This study concerns the disease resistance protein RGA3 isoform X1 from *Elaeis guineensis* var. *tenera* and a 68-residue minibinder designed against it.

Target sequence: MAEVLLSPFLDVVMEKAADRLLLKFGVMWGIQKKREKLERMLLAIQSILGDAEERQVRDPAVKKWLAALKDAAYEADDILDEFNLEVMRRKMEIQVDMKKKSYRMLMIGYGMDLRMSRCIDRISLISDQKIEGV

Starting design: SSAAEELERVKARIAEIGRENGMDEELVEENFEFYDEEIDEIKEEMGDEAAEAALERVLEHIDEIVNQ

The two are predicted to dock like this:
Amino acid sequence: MAEVLLSPFLDVVMEKAADRLLLKFGVMWGIQKKREKLERMLLAIQSILGDAEERQVRDPAVKKWLAALKDAAYEADDILDEFNLEVMRRKMEIQVDMKKKSYRMLMIGYGMDLRMSRCIDRISLISDQKIEGV
Amino acid sequence: SSAAEELERVKARIAEIGRENGMDEELVEENFEFYDEEIDEIKEEMGDEAAEAALERVLEHIDEIVNQ
């Protein structure tokens, strides 16, 4: 008799609600993981900058590598700053339309996820080139 | 066994996953505020029982999302 009480329509509606929640969690979780990885990469760059700047005087390959690394680090810093400003803007806004506020943050999250991924890949590639060049 | 109770179970699981992955606790907690807003919308659209069932489904599948 339990099978007679099943509601396929209710199951579909419930699946859509769960999919919305899982999608939102996945996007925000992925952004936070990438944000943390970018921050670790920037700290690693800082730890080697002093020695690399001394070496660039004598080695044009180091100079070119360092310029590329700094440019990628500035891009990463800009991405992180832009995301933090948008999060703060969301927290400070006085809005009665919670659906609009939530939707905007999710759409920004998709764009930031892609930009962070591309930036991580770029920094990784540049860093690997330096290791191979030494 | 309400939507609120189930949401707390989801939040507890997210916090546990964050600790297992070495995530900054402040970053993990930002997701909780985001979930609160979405859950209020689902309750309004579908009612508390449907929201509770959806959160149970989320709890069952959340590990799959994190581990991808």

Structures and outcomes alike are computed, not measured: they come from a model's own judgement of each interface, and real binding remains untested.

## Trial 1: A54V

The starting design is the first baseline. Residue 54 lies on the binder's helix 3. What happens when its alanine becomes valine, in the mutation A54V?

Predicted affinity increases, and V54 joins the baseline. A54 rests against the target's A17 and A18; V54 keeps both and adds the target's M14. The likely reason is size, since valine offers more oily surface to a nonpolar patch. The gain comes despite losses on helix 2, where I39 lets go of the target's L21 and E41 gives up contacts with R20 and K99.

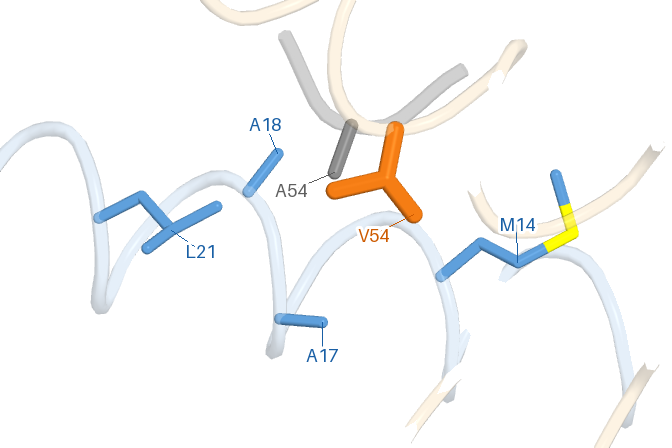
Close-up of A54V, with the old side chain in gray, the new one in orange and the target's M14, A17, A18 and L21 in blue. Each close-up shows one of several predicted models, with close polar atoms joined by dashes; only those that persist from model to model count as bonds in the text.

## Trial 2: L27I, Y35F and V54S

Two mutations fall on helix 2, L27I and Y35F, and one on helix 3, V54S. How does this variant compare with the baseline?

It is predicted to impair binding, so the baseline stands. I27 trades the target's M28 and F83 for Q32 and R35. F35 still touches the target's L21 but loses the hydrogen bond that Y35 makes to that residue's backbone. S54 keeps A17 and A18 but not M14. Smaller, more polar serine probably suits this oily patch less well than valine, though the three effects cannot be separated.

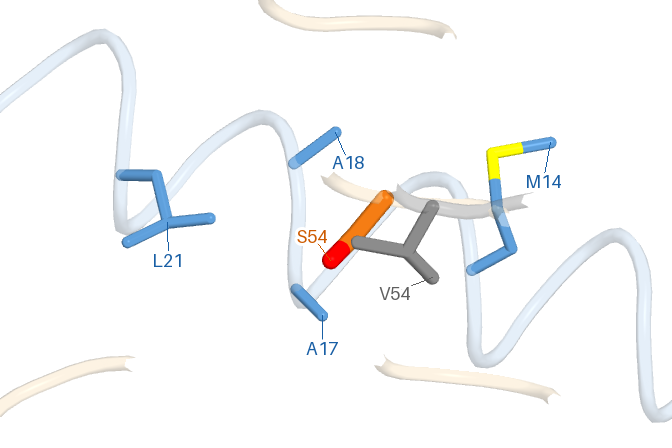
Close-up of V54S, with the target's M14, A17, A18 and L21.

## Trial 3: G18L

G18 sits on helix 1 and has no steady contact with the target. Does giving it a large, oily side chain, through G18L alone, help or hurt?

Predicted affinity decreases sharply, and G18 stays. The model finds no placement of this variant that it trusts, so there are no new contacts to read. Nor do the old ones explain the fall, because G18 was not holding the target in the first place.

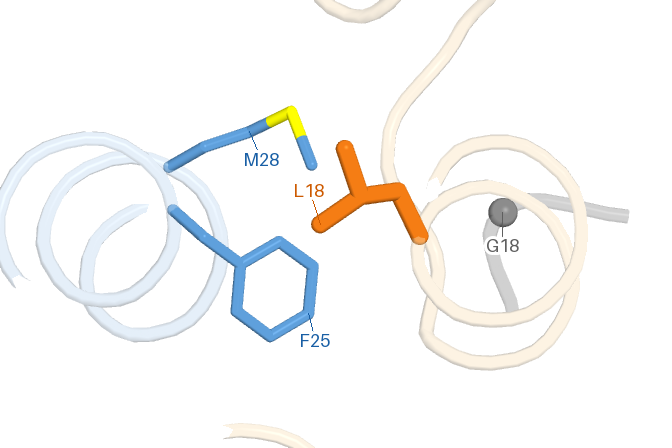
Close-up of G18L, laid onto the earlier design's pose, with the target's F25 and M28.

## Trial 4: E26D and M46L

Both mutations are on helix 2. E26D shortens an acidic side chain, and M46L swaps one oily side chain for another. What does the pair do?

The modelled interface improves, and D26 and L46 both enter the baseline. D26 keeps the target's V87 and K91 and now forms a salt bridge with K91. L46 touches only L10, where M46 also reached V13 and M14. The new pairing of opposite charges may account for the gain, but the mutations are not tested apart.

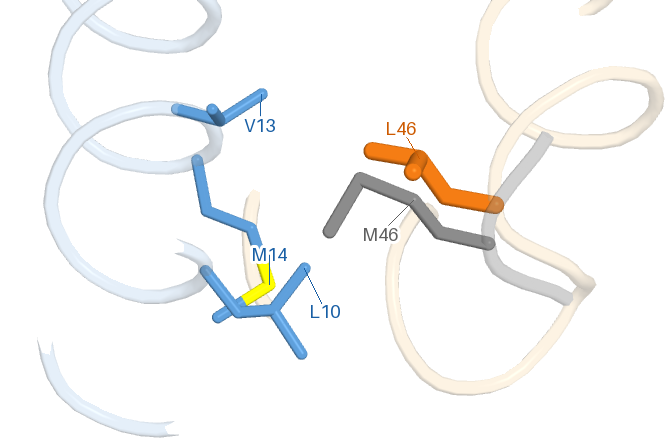
Close-up of M46L, with the target's L10, V13 and M14.

## Trial 5: L27G and Y35F

Position 27 now loses its side chain altogether in L27G, while Y35F again removes only a hydroxyl group. Where does that leave the helix 2 contacts?

This variant is predicted to diminish binding, and the baseline is unchanged. L27 packs against the target's M28, whereas G27 has only a faint contact with Q32. F35 keeps L21 but loses K24 and the hydrogen bond to the L21 backbone. Glycine has no oily side chain to offer M28, which is a plausible part of the cost; Y35F may supply the rest.

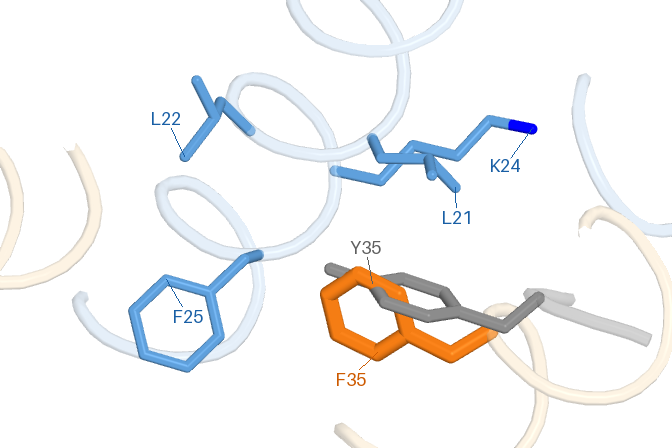
Close-up of Y35F, with the target's L21, L22, K24 and F25.

## Trial 6: I17W and E41R

I17W enlarges a helix 1 residue, and E41R reverses a charge on helix 2. Can the interface absorb both?

The modelled interface deteriorates badly, and neither mutation is kept. In the baseline, I17 lies against the target's F25 and W29, and E41 forms a salt bridge with K99. The variant's pose is too uncertain to show what replaces them. Arginine would bring a positive charge towards positive K99, a reasonable suspicion, but tryptophan could be equally to blame.

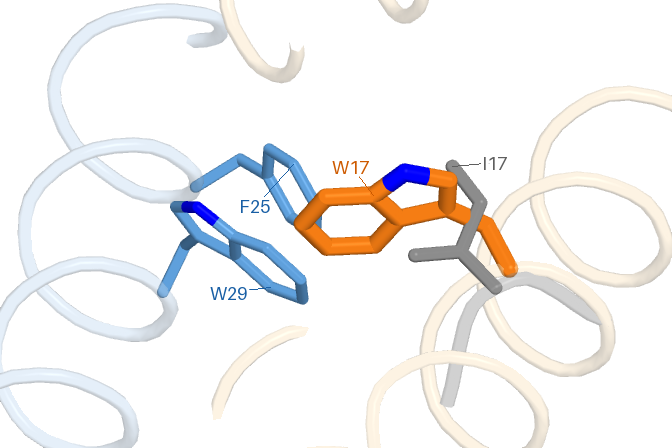
Close-up of I17W, laid onto the earlier design's pose, with the target's F25 and W29.

## Trial 7: E30W and V58M

On helix 2, E30W exchanges an acid for a large aromatic side chain; on helix 3, V58M lengthens an oily one. Is more surface a fair trade for charge?

Not here: predicted affinity decreases, and E30 and V58 remain. W30 touches many target residues, among them M28, F83, V87, R90 and M105, and hydrogen-bonds to the M105 backbone. Yet E30's salt bridges with K24 and R90 are gone, and that lost charge pairing may outweigh the added contact. M58 keeps L21 and L22, swapping A18 for F25, so its share is unclear.

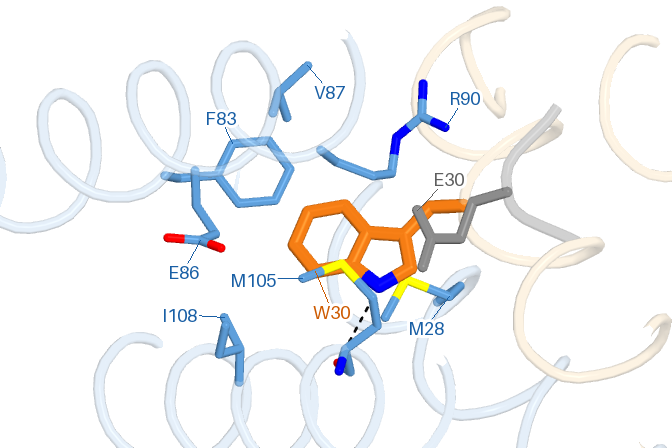
Close-up of E30W, with the target's M28, F83, E86, V87, R90, M105 and I108.

## Trial 8: L27G, I39L and I65A

L27G and I39L alter helix 2, and I65A trims helix 3. What follows when the oily side chains change at all three places?

The variant is predicted to impair binding severely, so the baseline holds. There, L27 packs on the target's M28, I39 only grazes L21, and I65 nestles among L22, F25, G26 and W29. No dependable pose emerges to show the new contacts. Lost oily bulk at 27 and 65 is the likeliest reason, though neither is tested alone.

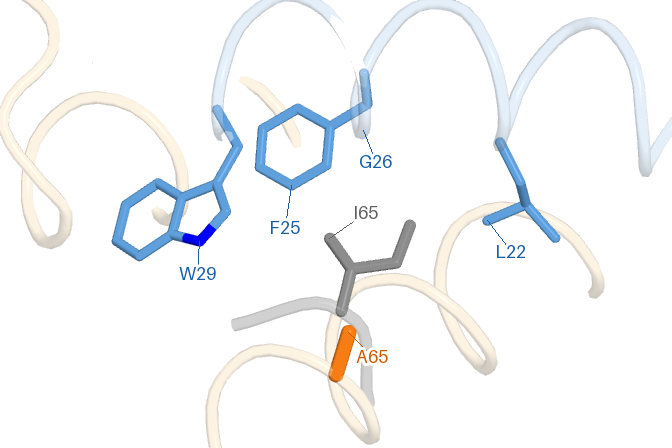
Close-up of I65A, laid onto the earlier design's pose, with the target's L22, F25, G26 and W29.

## Trial 9: D24H, E38L and I65R

D24H changes the loop before helix 2, E38L neutralizes an acid on helix 2, and I65R puts a positive charge on helix 3. How does the interface respond?

There is a large drop in predicted affinity, and none of the three is adopted. D24 loses its salt bridge with the target's R35, and H24 touches F83 and V87 instead. L38 still meets R20 and L21, without E38's salt bridge to R20 or hydrogen bond to Y103. R65 keeps F25 and bonds to the L22 backbone, but leaves G26 and W29. Removing two acids that face positive target residues probably hurts.

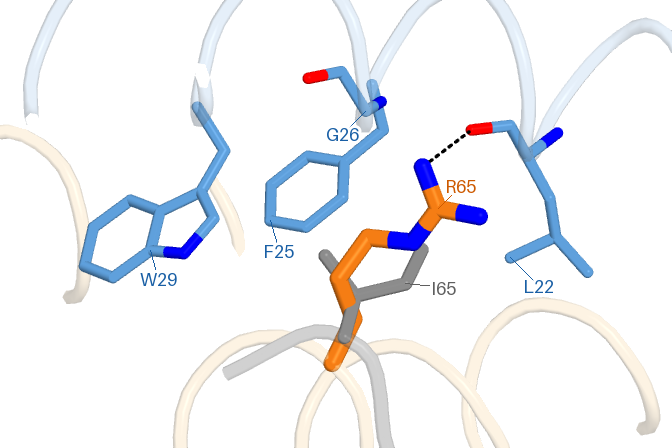
Close-up of I65R, with the target's L22, F25, G26 and W29.

## Trial 10: Y35D and V58I

Y35D places a small acid on helix 2, and V58I slightly enlarges an oily residue on helix 3. Which contacts survive?

The variant is predicted to diminish binding greatly; Y35 and V58 stay. I58 touches the same target residues as V58: A18, L21 and L22. D35, by contrast, loses L21 and its backbone hydrogen bond, keeping only a weak contact with K24. The contacts therefore point towards Y35D, whose short, charged side chain is a poor stand-in beside L21, but they do not prove it.

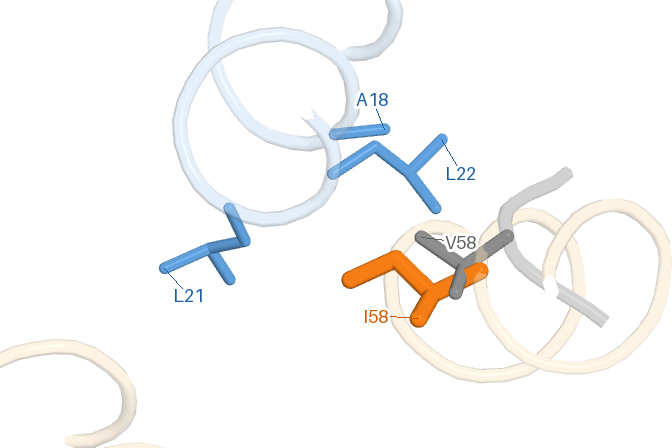
Close-up of V58I, with the target's A18, L21 and L22.

## Trial 11: G18A, M23E and F34Y

G18A is a small change on helix 1, M23E puts an acid in the loop, and F34Y adds a hydroxyl group on helix 2. Do they work together?

The modelled interface deteriorates markedly, and all three are dropped. In the baseline, G18 has no steady contact, M23 packs on the target's F25, M28, W29 and Q32, and F34 on L21, K24, S102, Y103 and L106. The variant yields no reliable pose. A charged glutamate in M23's largely oily surroundings is one likely problem, but the trio hides each member's effect.

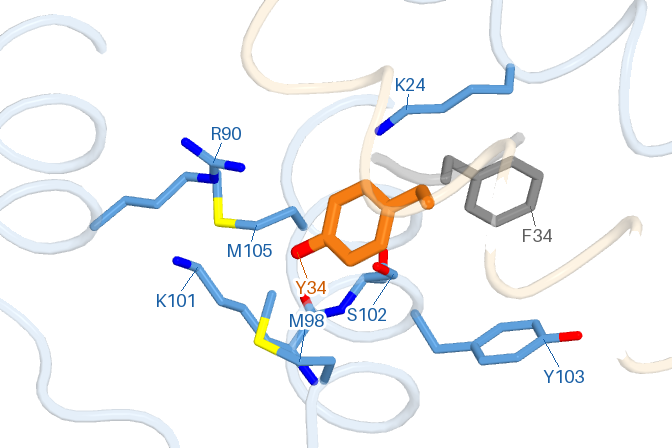
Close-up of F34Y, laid onto the earlier design's pose, with the target's K24, R90, M98, K101, S102, Y103 and M105.

## Trial 12: L46E

Position 46, near the end of helix 2, is tested alone. What does an acid do there?

L46E is predicted to impair binding, and L46 is retained. L46 packs on the target's L10; E46 has only slight contact with L10 and V13. A charged side chain is an unlikely partner for such oily residues, which fits the decline.

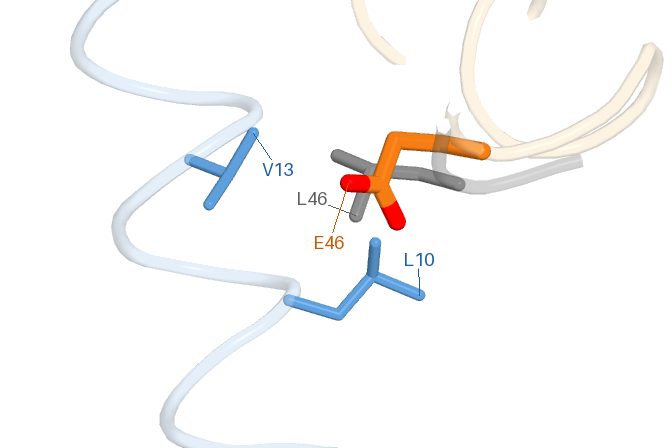
Close-up of L46E, with the target's L10 and V13.

## Trial 13: G18L, A50K and H61A

G18L returns on helix 1, now with two helix 3 mutations, A50K and H61A. Does the company matter?

This variant is predicted to boost binding, and L18, K50 and A61 all enter the baseline. L18 packs on the target's F25, while I14 and I17 lose their contacts there. K50 still touches M14, and A61 still touches L22. Elsewhere, D26 gains a salt bridge with R35, and L27 reaches I31 and R35. The contacts do not settle which mutation helps, or why G18L fares differently here than it does alone.

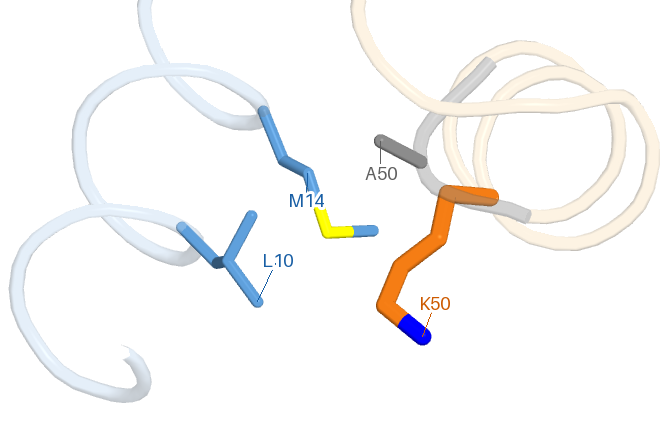
Close-up of A50K, with the target's L10 and M14.

## Trial 14: L46Y and A61H

L46Y puts an aromatic residue on helix 2, and A61H restores the starting histidine on helix 3. What is the result?

Predicted affinity decreases by a wide margin, leaving L46 and A61 in place. Y46 touches the target's L10, V13 and M14, one more residue than L46 does, and H61 keeps L22. These contacts do not explain the loss, and the two mutations cannot be told apart.

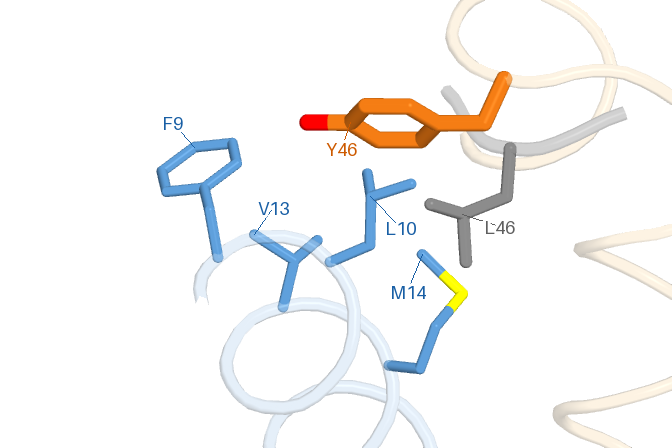
Close-up of L46Y, with the target's F9, L10, V13 and M14.

## Trial 15: E38L

E38L now appears by itself on helix 2. Can an oily side chain replace this acid?

The variant is predicted to impair binding heavily, so E38 remains. L38 still packs on the target's L21, but the salt bridge with R20 disappears and the whole pose shifts. With no other mutation present, the loss belongs to E38L, and the missing charge pairing is the natural suspect.

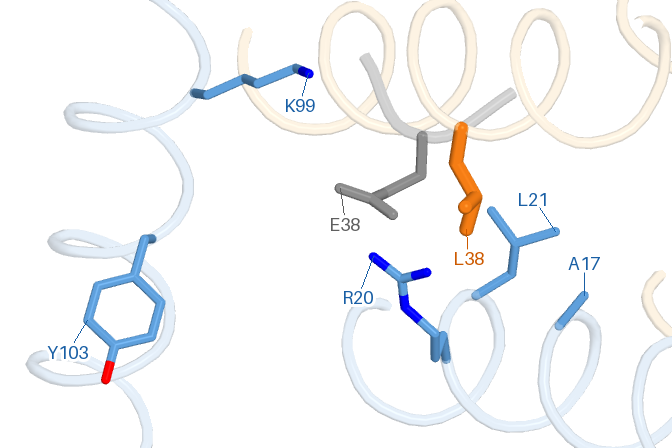
Close-up of E38L, with the target's A17, R20, L21, K99 and Y103.

## Trial 16: Y35A and L55V

Y35A cuts a helix 2 side chain back to a stub, and L55V trims a helix 3 residue. How much was each contributing?

The modelled interface deteriorates drastically, and the baseline stays as it was. Y35 packs on the target's L21 and K24 and hydrogen-bonds to the L21 backbone; A35 has no steady contact. L55 only brushes L21, and V55 does not touch the target. Y35A gives up more, so it is the likelier cause, though the pose also shifts.

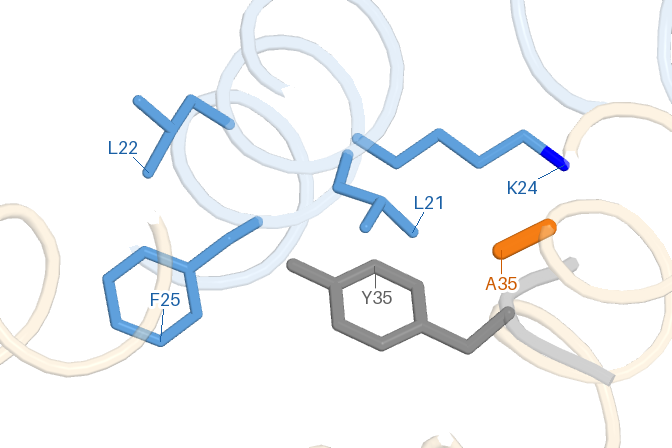
Close-up of Y35A, with the target's L21, L22, K24 and F25.

## The overall best

The best design is the variant from trial 13, carrying A54V, E26D, M46L, G18L, A50K and H61A. Its predicted affinity is far above that of the starting design.

Final design: SSAAEELERVKARIAEILRENGMDEDLVEENFEFYDEEIDEIKEELGDEKAEAVLERVLEAIDEIVNQ

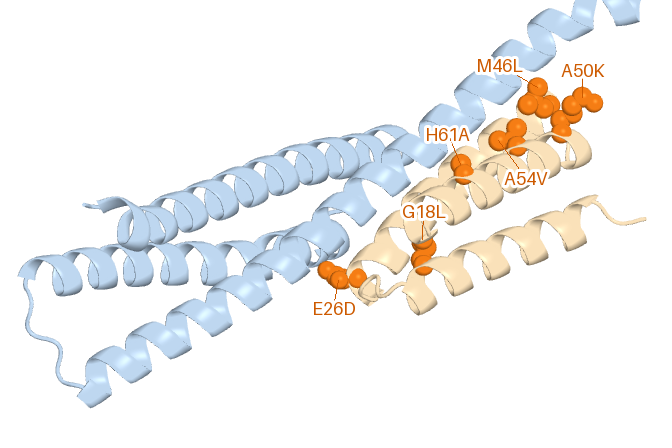
The whole final complex, with the target in pale blue, the binder in pale orange and the side chains that differ from the start as orange spheres.

## What this target wants from a binder

The predictions favor a binder that sets oily side chains against the target's nonpolar surface and acids against its positive residues. On helix 3, valine at 54 suits the patch of M14, A17 and A18, and its gain over alanine is seen in isolation. I65 faces F25, and its replacements fail, though always in company. Position 46 favors leucine near V13 and M14: glutamate alone weakens the prediction, while tyrosine is tested only alongside A61H.

On helix 2, E38 is the clearest acid to keep, opposite R20. E30, beside K24 and R90, and D26, beside R35, follow the same logic with less certainty. Y35 should probably stay tyrosine, since phenylalanine, aspartate and alanine all accompany losses, but never alone. L27 carries the same caution: isoleucine and glycine both appear only in losing combinations.

The predictions advise against neutralizing E38 or placing a charge at 46. Leucine at 18 depends on context, harmful alone yet part of the best design, so it is best judged together with its neighbors.